Q: The target is the dual specificity phosphatase from Acanthamoeba castellanii medusavirus.

Target sequence: MADCIADLVAPGLYLGNIKALAALVSCESEEQSSWCVVSVLDDIDRHGLQMPRYVHGHHHITIRDAPGDDLSRHFAHAHEFIKKSLEQDKTVLVHCMAGISRSASIVAAHLMLERKIGRDEALAIVKRARPIAGPNHGFRKQLKELEGLIFAK

Starting nanobody, numbered sequentially: QVQLQESGGGLVQPGGSLRLSCAASGLTSKTNVMSWYRQAPGKERELVATTFSVLPLIQYADSVKGRFTISRDNAKNTVSLQMNSLKPEDTAVYYCNLEVLRLVRSTNYWGQGTQVTVSS

Backbone model:
Amino acid sequence: MADCIADLVAPGLYLGNIKALAALVSCESEEQSSWCVVSVLDDIDRHGLQMPRYVHGHHHITIRDAPGDDLSRHFAHAHEFIKKSLEQDKTVLVHCMAGISRSASIVAAHLMLERKIGRDEALAIVKRARPIAGPNHGFRKQLKELEGLIFAK
Amino acid sequence: QVQLQESGGGLVQPGGSLRLSCAASGLTSKTNVMSWYRQAPGKERELVATTFSVLPLIQYADSVKGRFTISRDNAKNTVSLQMNSLKPEDTAVYYCNLEVLRLVRSTNYWGQGTQVTVSS
């Protein structure tokens, strides 16, 4: 049975787990050059990872999957990286260890900022594409706070 | 055709050790994850340990950390599980799993299992 290690959430945008990163780092150099990566990992896991030097862009976010950690400080910069990568016709992988909470929160934040939609609509899009996705309760709160900022204007 | 051959199961006393081995044949991809799972009677199959071919990443179930050590030989496509300080709770059929990774999908292959029994 084939399992999805990454799921397509929007044109060119994938949400996945660490196995998706493993597959990407093993691709031939030409294929790797068509991808950009957002890695959302804690400090221990990040130090163990190596990216091929010819991956054309890699945005690192160091954070635990813990409700008390502030992921929201990274939303705007991650969104900009994803947006620029997609505008350059790159495929973007956003991943964490399991592809459930941290990376799903970053993808949701990107959709909210890009499409001017609320948290629940963005999370529904993510969940439809990747049924196991589910940010922890702290990250869900931080996404709701982002919603307030987006629609305050 | 990908095939997995497990060996090394058996009967052991509490506190003892066993070493499981799994060799993959027919594998043409170098990008894979090899894992050990176990299933006790009446329980769901659970992950025990995982190792990657291309990332220096090893994962263990909390219940086996410090007692079990997974290792792999990429040249031989072989994974081993050294099981020390065995407890009756470790009694299960142990399955080798090979997950061949492609960019967004993977394909899983399973061995037939090897019985580990920890009993006085």

A: Every structure and outcome here is computed, and none has been confirmed by experiment.

Q: Binder V104, in CDR3, makes backbone hydrogen bonds with target I5 and A6 and rests against A6 and Y14. If we make V104P, do we lose affinity?

A: No, we are predicted to gain it, so this becomes the reference. Proline keeps the backbone pairing and A6 contact but leaves Y14, while binder L103 gains target I5 and A20. The ring may stiffen the loop in a shape that seats L103 better.

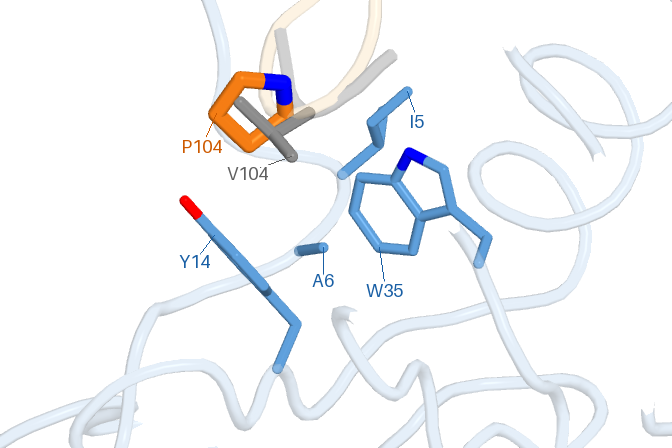
V104P beside target I5, A6, Y14 and W35, with the old side chain gray, the new one orange and target residues blue. These views use one predicted model apiece and draw its polar contacts as dashes; the discussion ignores those that don't recur across predictions.

Q: Binder P56 touches target L49, E99 forms a salt bridge with target K19, and S106 pairs with the target backbone at D3. Any binding penalty from P56L, E99Q and S106N together?

A: Yes, a large predicted penalty. L56 and N106 add hydrogen bonds to the target backbone, but Q99 trades the salt bridge for a hydrogen bond, and binder F52 loses target A22. The missing charge may matter, though no substitution is isolated.

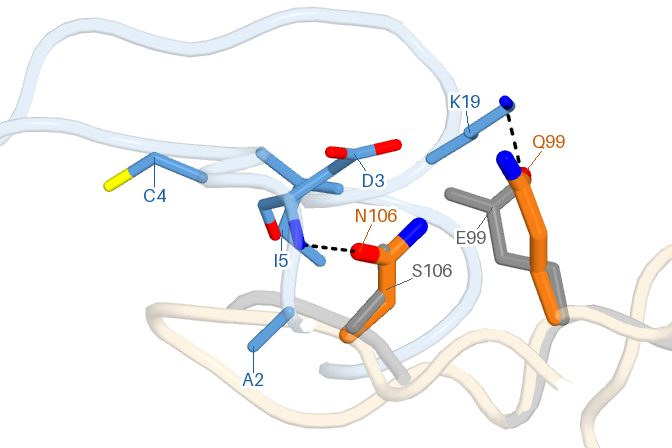
S106N and E99Q with target D3, I5 and K19.

Q: Binder T31 hydrogen-bonds to target S26, N32 has no steady partner, and V54 touches target A22. What is the net effect of T31V, N32Y and V54T?

A: A net gain in predicted binding, and all three join the reference. V31 touches S26 without the hydrogen bond, and Y32 finds no lasting contact. T54 meets S26 and hydrogen-bonds to the A22 backbone. That bond could help, but the credit belongs to the set.

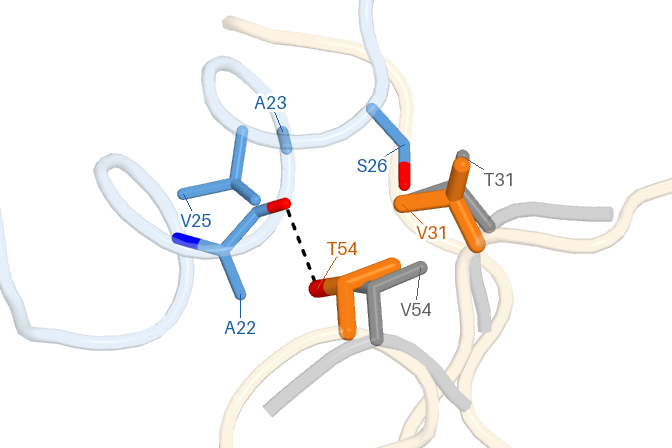
V54T and T31V with target A22 and S26.

Q: Binder P104 sits against target A6. Does P104M cost us affinity?

A: Yes, predicted affinity falls sharply. Methionine keeps the backbone pairing and reaches target Y14 and W35, but binder L103 loses target I5 and A20. The longer, flexible side chain seems to undo the seating that proline allows.

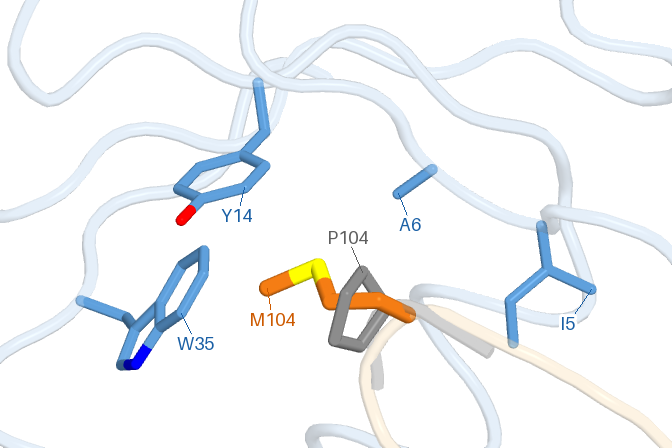
P104M with target I5, A6, Y14 and W35.

Q: Besides P104 at target A6, binder T107 grazes target M1 and N108 hydrogen-bonds to target D3. Any penalty from P104Y, T107D and N108Y?

A: Yes, a large computed penalty. The nanobody has no reliable placement, so neither new contacts nor an individual cause can be identified.

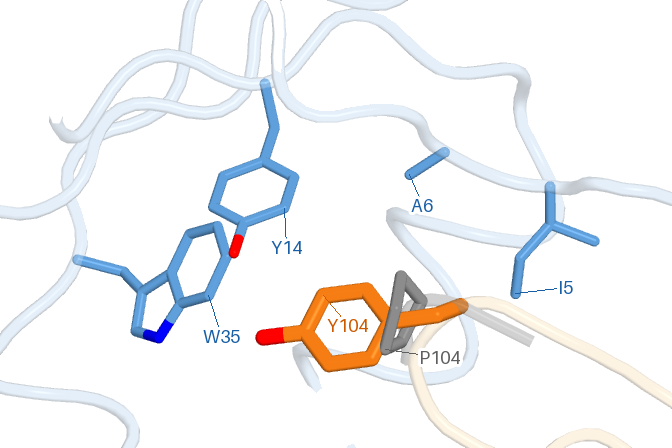
P104Y with target I5, A6, Y14 and W35.

Q: Binder L101 lies against target K19. What does L101M do to binding overall?

A: It brings a large predicted loss. Methionine still touches K19, so the contacts don't explain this. Leucine's branched shape may fit the lysine's hydrocarbon stem better.

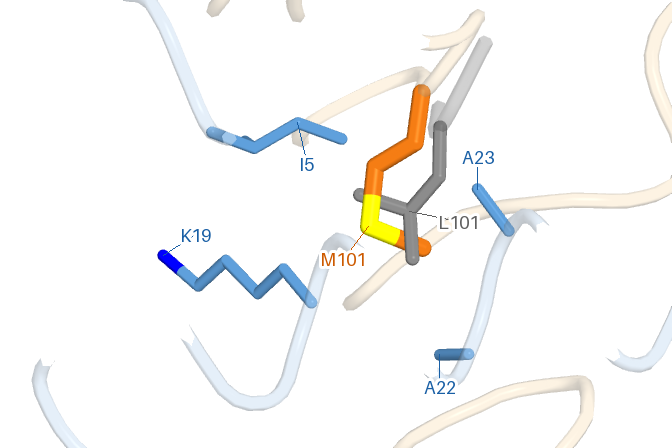
L101M with target I5, K19, A22 and A23.

Q: Binder L57, in CDR2, contacts target I18 and M97. If we make L57S, do we lose affinity?

A: Yes, modelled affinity falls. Serine leaves both and only brushes target D45. Despite new contacts elsewhere, a small polar side chain probably cannot replace leucine on this hydrophobic patch.

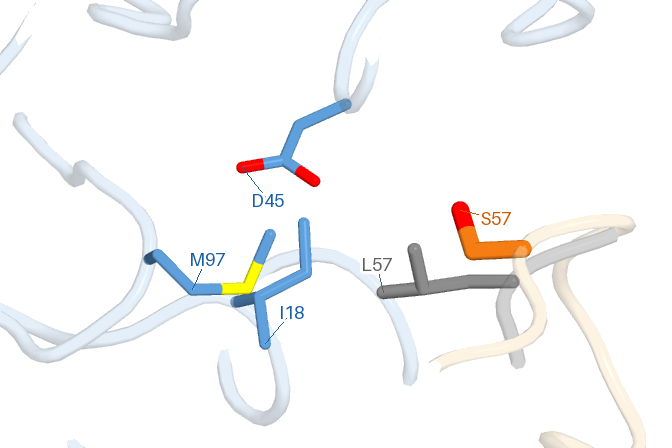
L57S with target I18, D45 and M97.

Q: Binder R105 rests on target D3 and C4. Any binding penalty from R105S?

A: None predicted, and no bonus either, so the reference keeps arginine. Serine only skims target D3, C4 and I5, suggesting that arginine's contacts add little.

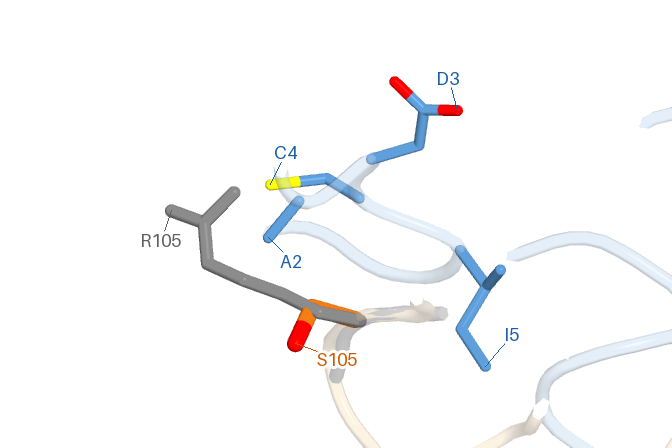
R105S with target D3, C4 and I5.

Q: Binder L103 nestles among target I5, A20, L24 and W35, P104 touches target A6, and T107 grazes target M1. What is the net effect of L103I, P104A and T107Y?

A: A large net loss in predicted binding. A104 keeps proline's contacts and Y107 meets target A2, but I103 holds only L24 and W35. Either isoleucine's different branching or the loss of proline's stiffness could loosen that fit.

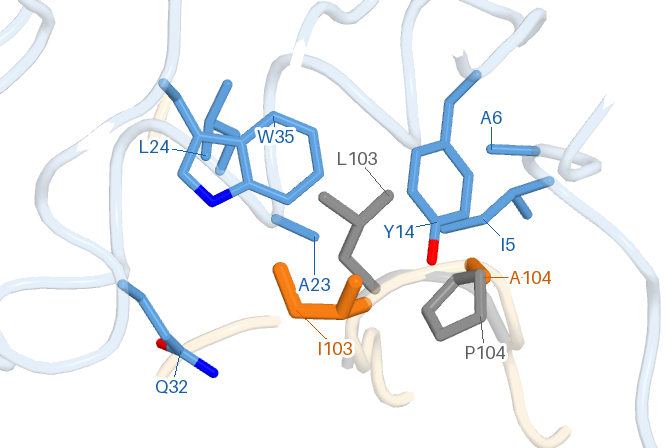
L103I and P104A with target I5, A6, L24 and W35.

Q: Binder T54 bonds to the target backbone at A22, L57 covers target I18 and M97, and L101 touches target K19. Do T54D, L57V and L101F lower affinity?

A: Yes, predicted affinity drops steeply, with no dependable binding position. Aspartate lacks threonine's hydrogen-bond donor, valine is shorter and phenylalanine bulkier, but this trial cannot separate those effects.

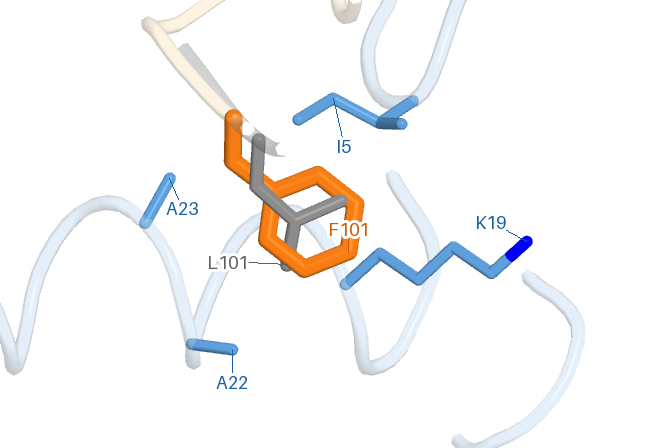
L101F with target I5, K19, A22 and A23.

Q: Back at binder R105, against target D3 and C4, is there a penalty from R105Q?

A: The prediction shows neither penalty nor bonus, and arginine stays. Glutamine lightly touches target A2 through I5, while binder L101 gains target I5 and P104 gains target Y14. As with serine, the positive charge appears dispensable.

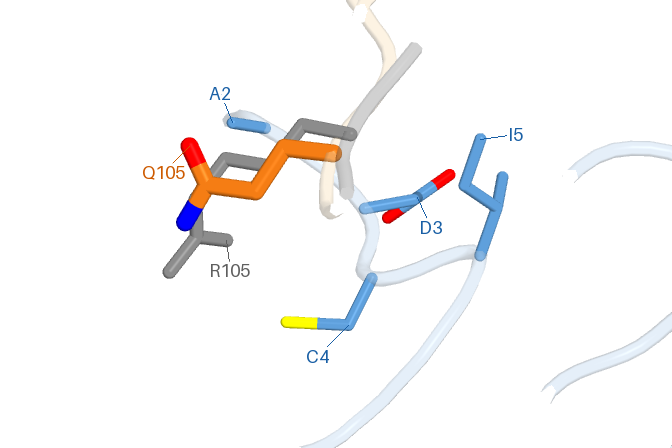
R105Q with target A2, D3, C4 and I5.

Q: Binder E99 and L101 both engage target K19, and R105 lies on target D3 and C4. What is the net effect of E99S, L101Q and R105E?

A: A large computed loss, with the complex left uncertain. The set removes the salt bridge, makes position 101 polar and puts an acid near target D3; any of these could contribute.

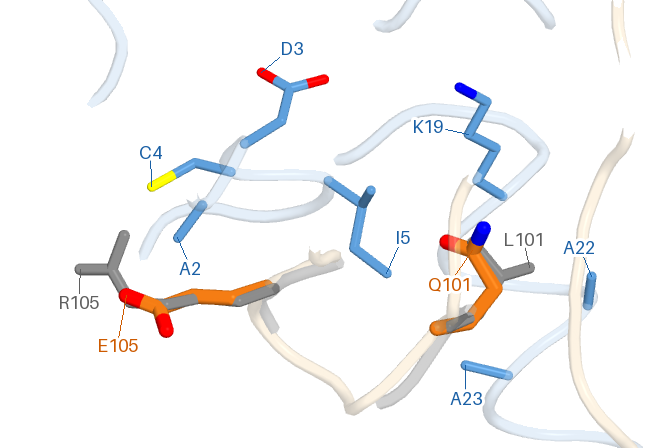
R105E and L101Q with target D3, C4 and K19.

Q: Binder V31, in CDR1, touches target S26. If we make V31L, do we lose affinity?

A: Yes, much of it, by prediction. Leucine still touches S26, so the contacts offer no explanation. The site may prefer a compact side chain such as valine or threonine.

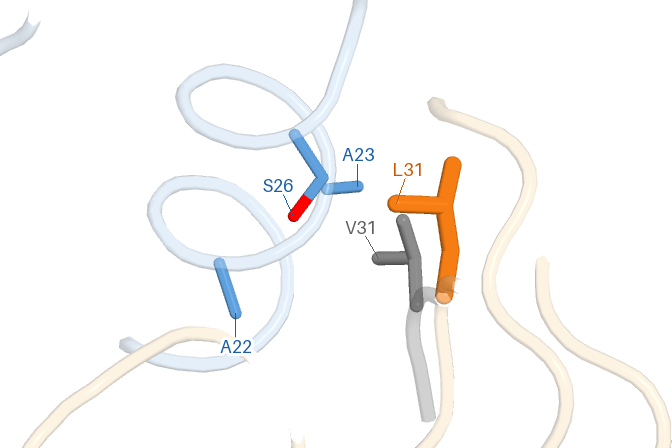
V31L with target A22, A23 and S26.

Q: Binder L55 fits against target I18, L21, A22 and L49. Any penalty from L55S?

A: Yes, a large predicted one. Serine merely brushes target G48 and L49. Binder T54 also loses its bond to target A22, and P104 its side-chain contact with target A6. Leucine probably serves as a hydrophobic anchor that steadies the wider interface.

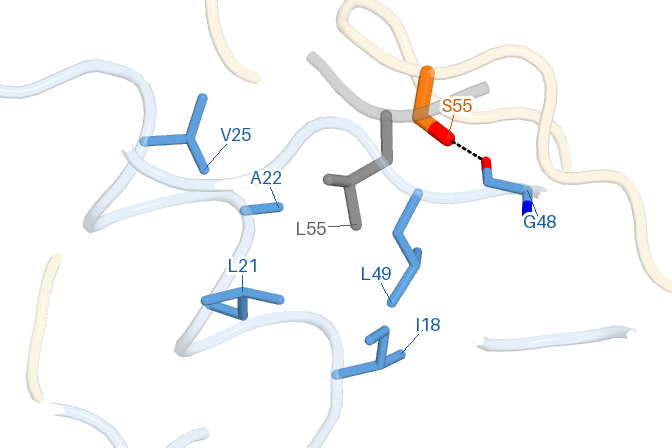
L55S with target I18, L21, A22 and L49.

Q: Binder F52 lies across target I18, K19 and A22. What is the net effect of F52W?

A: A large loss in modelled binding. Tryptophan keeps those partners, but binder L55 and L57 lose target I18, and T54 loses its bond to target A22. The bigger ring may lift its neighbours off the helix.

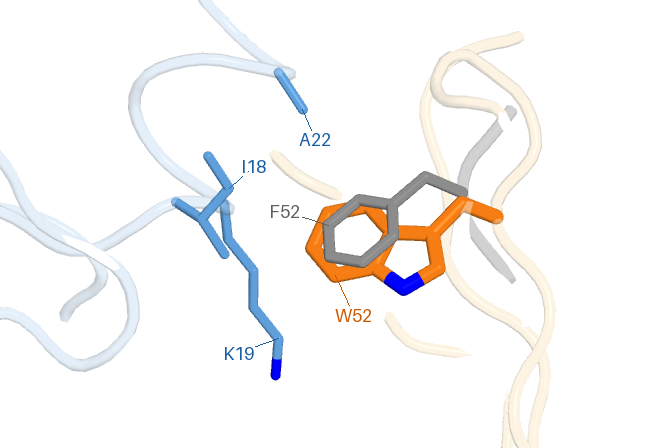
F52W with target I18, K19 and A22.

Q: With binder L101 against target K19, does L101F alone cost affinity?

A: Yes, predicted affinity falls heavily, and no trustworthy arrangement emerges. This substitution could by itself account for the earlier loss alongside T54D and L57V. Given the methionine result too, the site seems to need leucine's shape as well as its hydrophobicity.

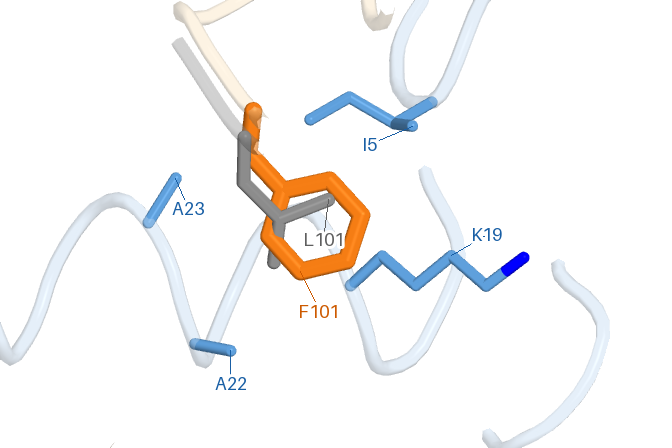
L101F with target I5, K19, A22 and A23.

Q: Binder P104 and S106 pair with the target backbone at I5, A6 and D3, and T107 grazes target M1. Any penalty from P104T, S106Y and T107Y?

A: Yes, a large predicted penalty, without a settled placement. Removing proline while adding bulky rings may disturb the pairing, though the cause is unresolved.

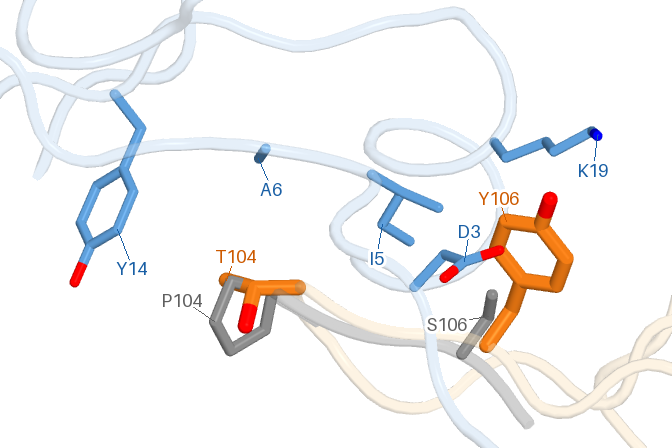
P104T and S106Y with target D3, I5 and A6.

Q: Which design comes out best?

A: The reference carrying T31V, N32Y, V54T and V104P. It is predicted to bind far better than the start, with moderate confidence in its interface.

Final sequence: QVQLQESGGGLVQPGGSLRLSCAASGLTSKVYVMSWYRQAPGKERELVATTFSTLPLIQYADSVKGRFTISRDNAKNTVSLQMNSLKPEDTAVYYCNLEVLRLPRSTNYWGQGTQVTVSS

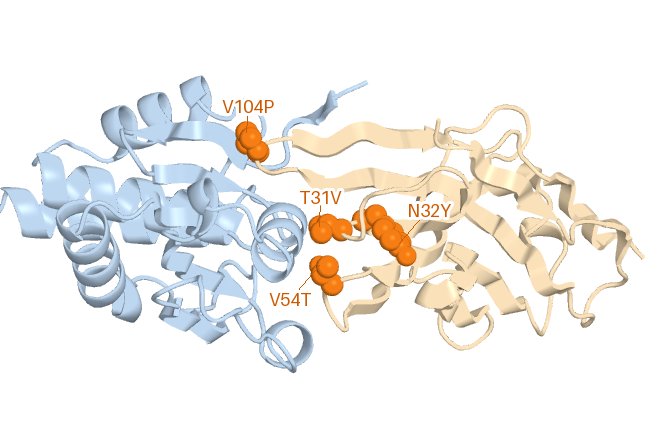
The final complex, with the target pale blue, the binder pale orange and side chains that differ from the start as orange spheres.

Q: What does this target want from a binder?

A: The predictions favor closely fitted hydrophobic side chains along the target's helical stretch from I18 to S26: binder phenylalanine at 52 and leucines at 55, 57 and 101. Compact V31 and hydrogen-bonding T54 suit its far end, though their gain comes as a set with Y32. An acid at binder 99 complements target K19, but is never changed alone.

In CDR3, they favor backbone pairing with target D3, I5 and A6, with proline at 104 beside a leucine at 103 that reaches target I5, A20, L24 and W35. Binder 105 tolerates serine or glutamine.

They disfavor serine at binder 55 or 57, larger side chains at 31 or 52, methionine or phenylalanine at 101, and replacing proline at 104. New contacts alone are a poor guide, since several variants gain some and still lose predicted affinity.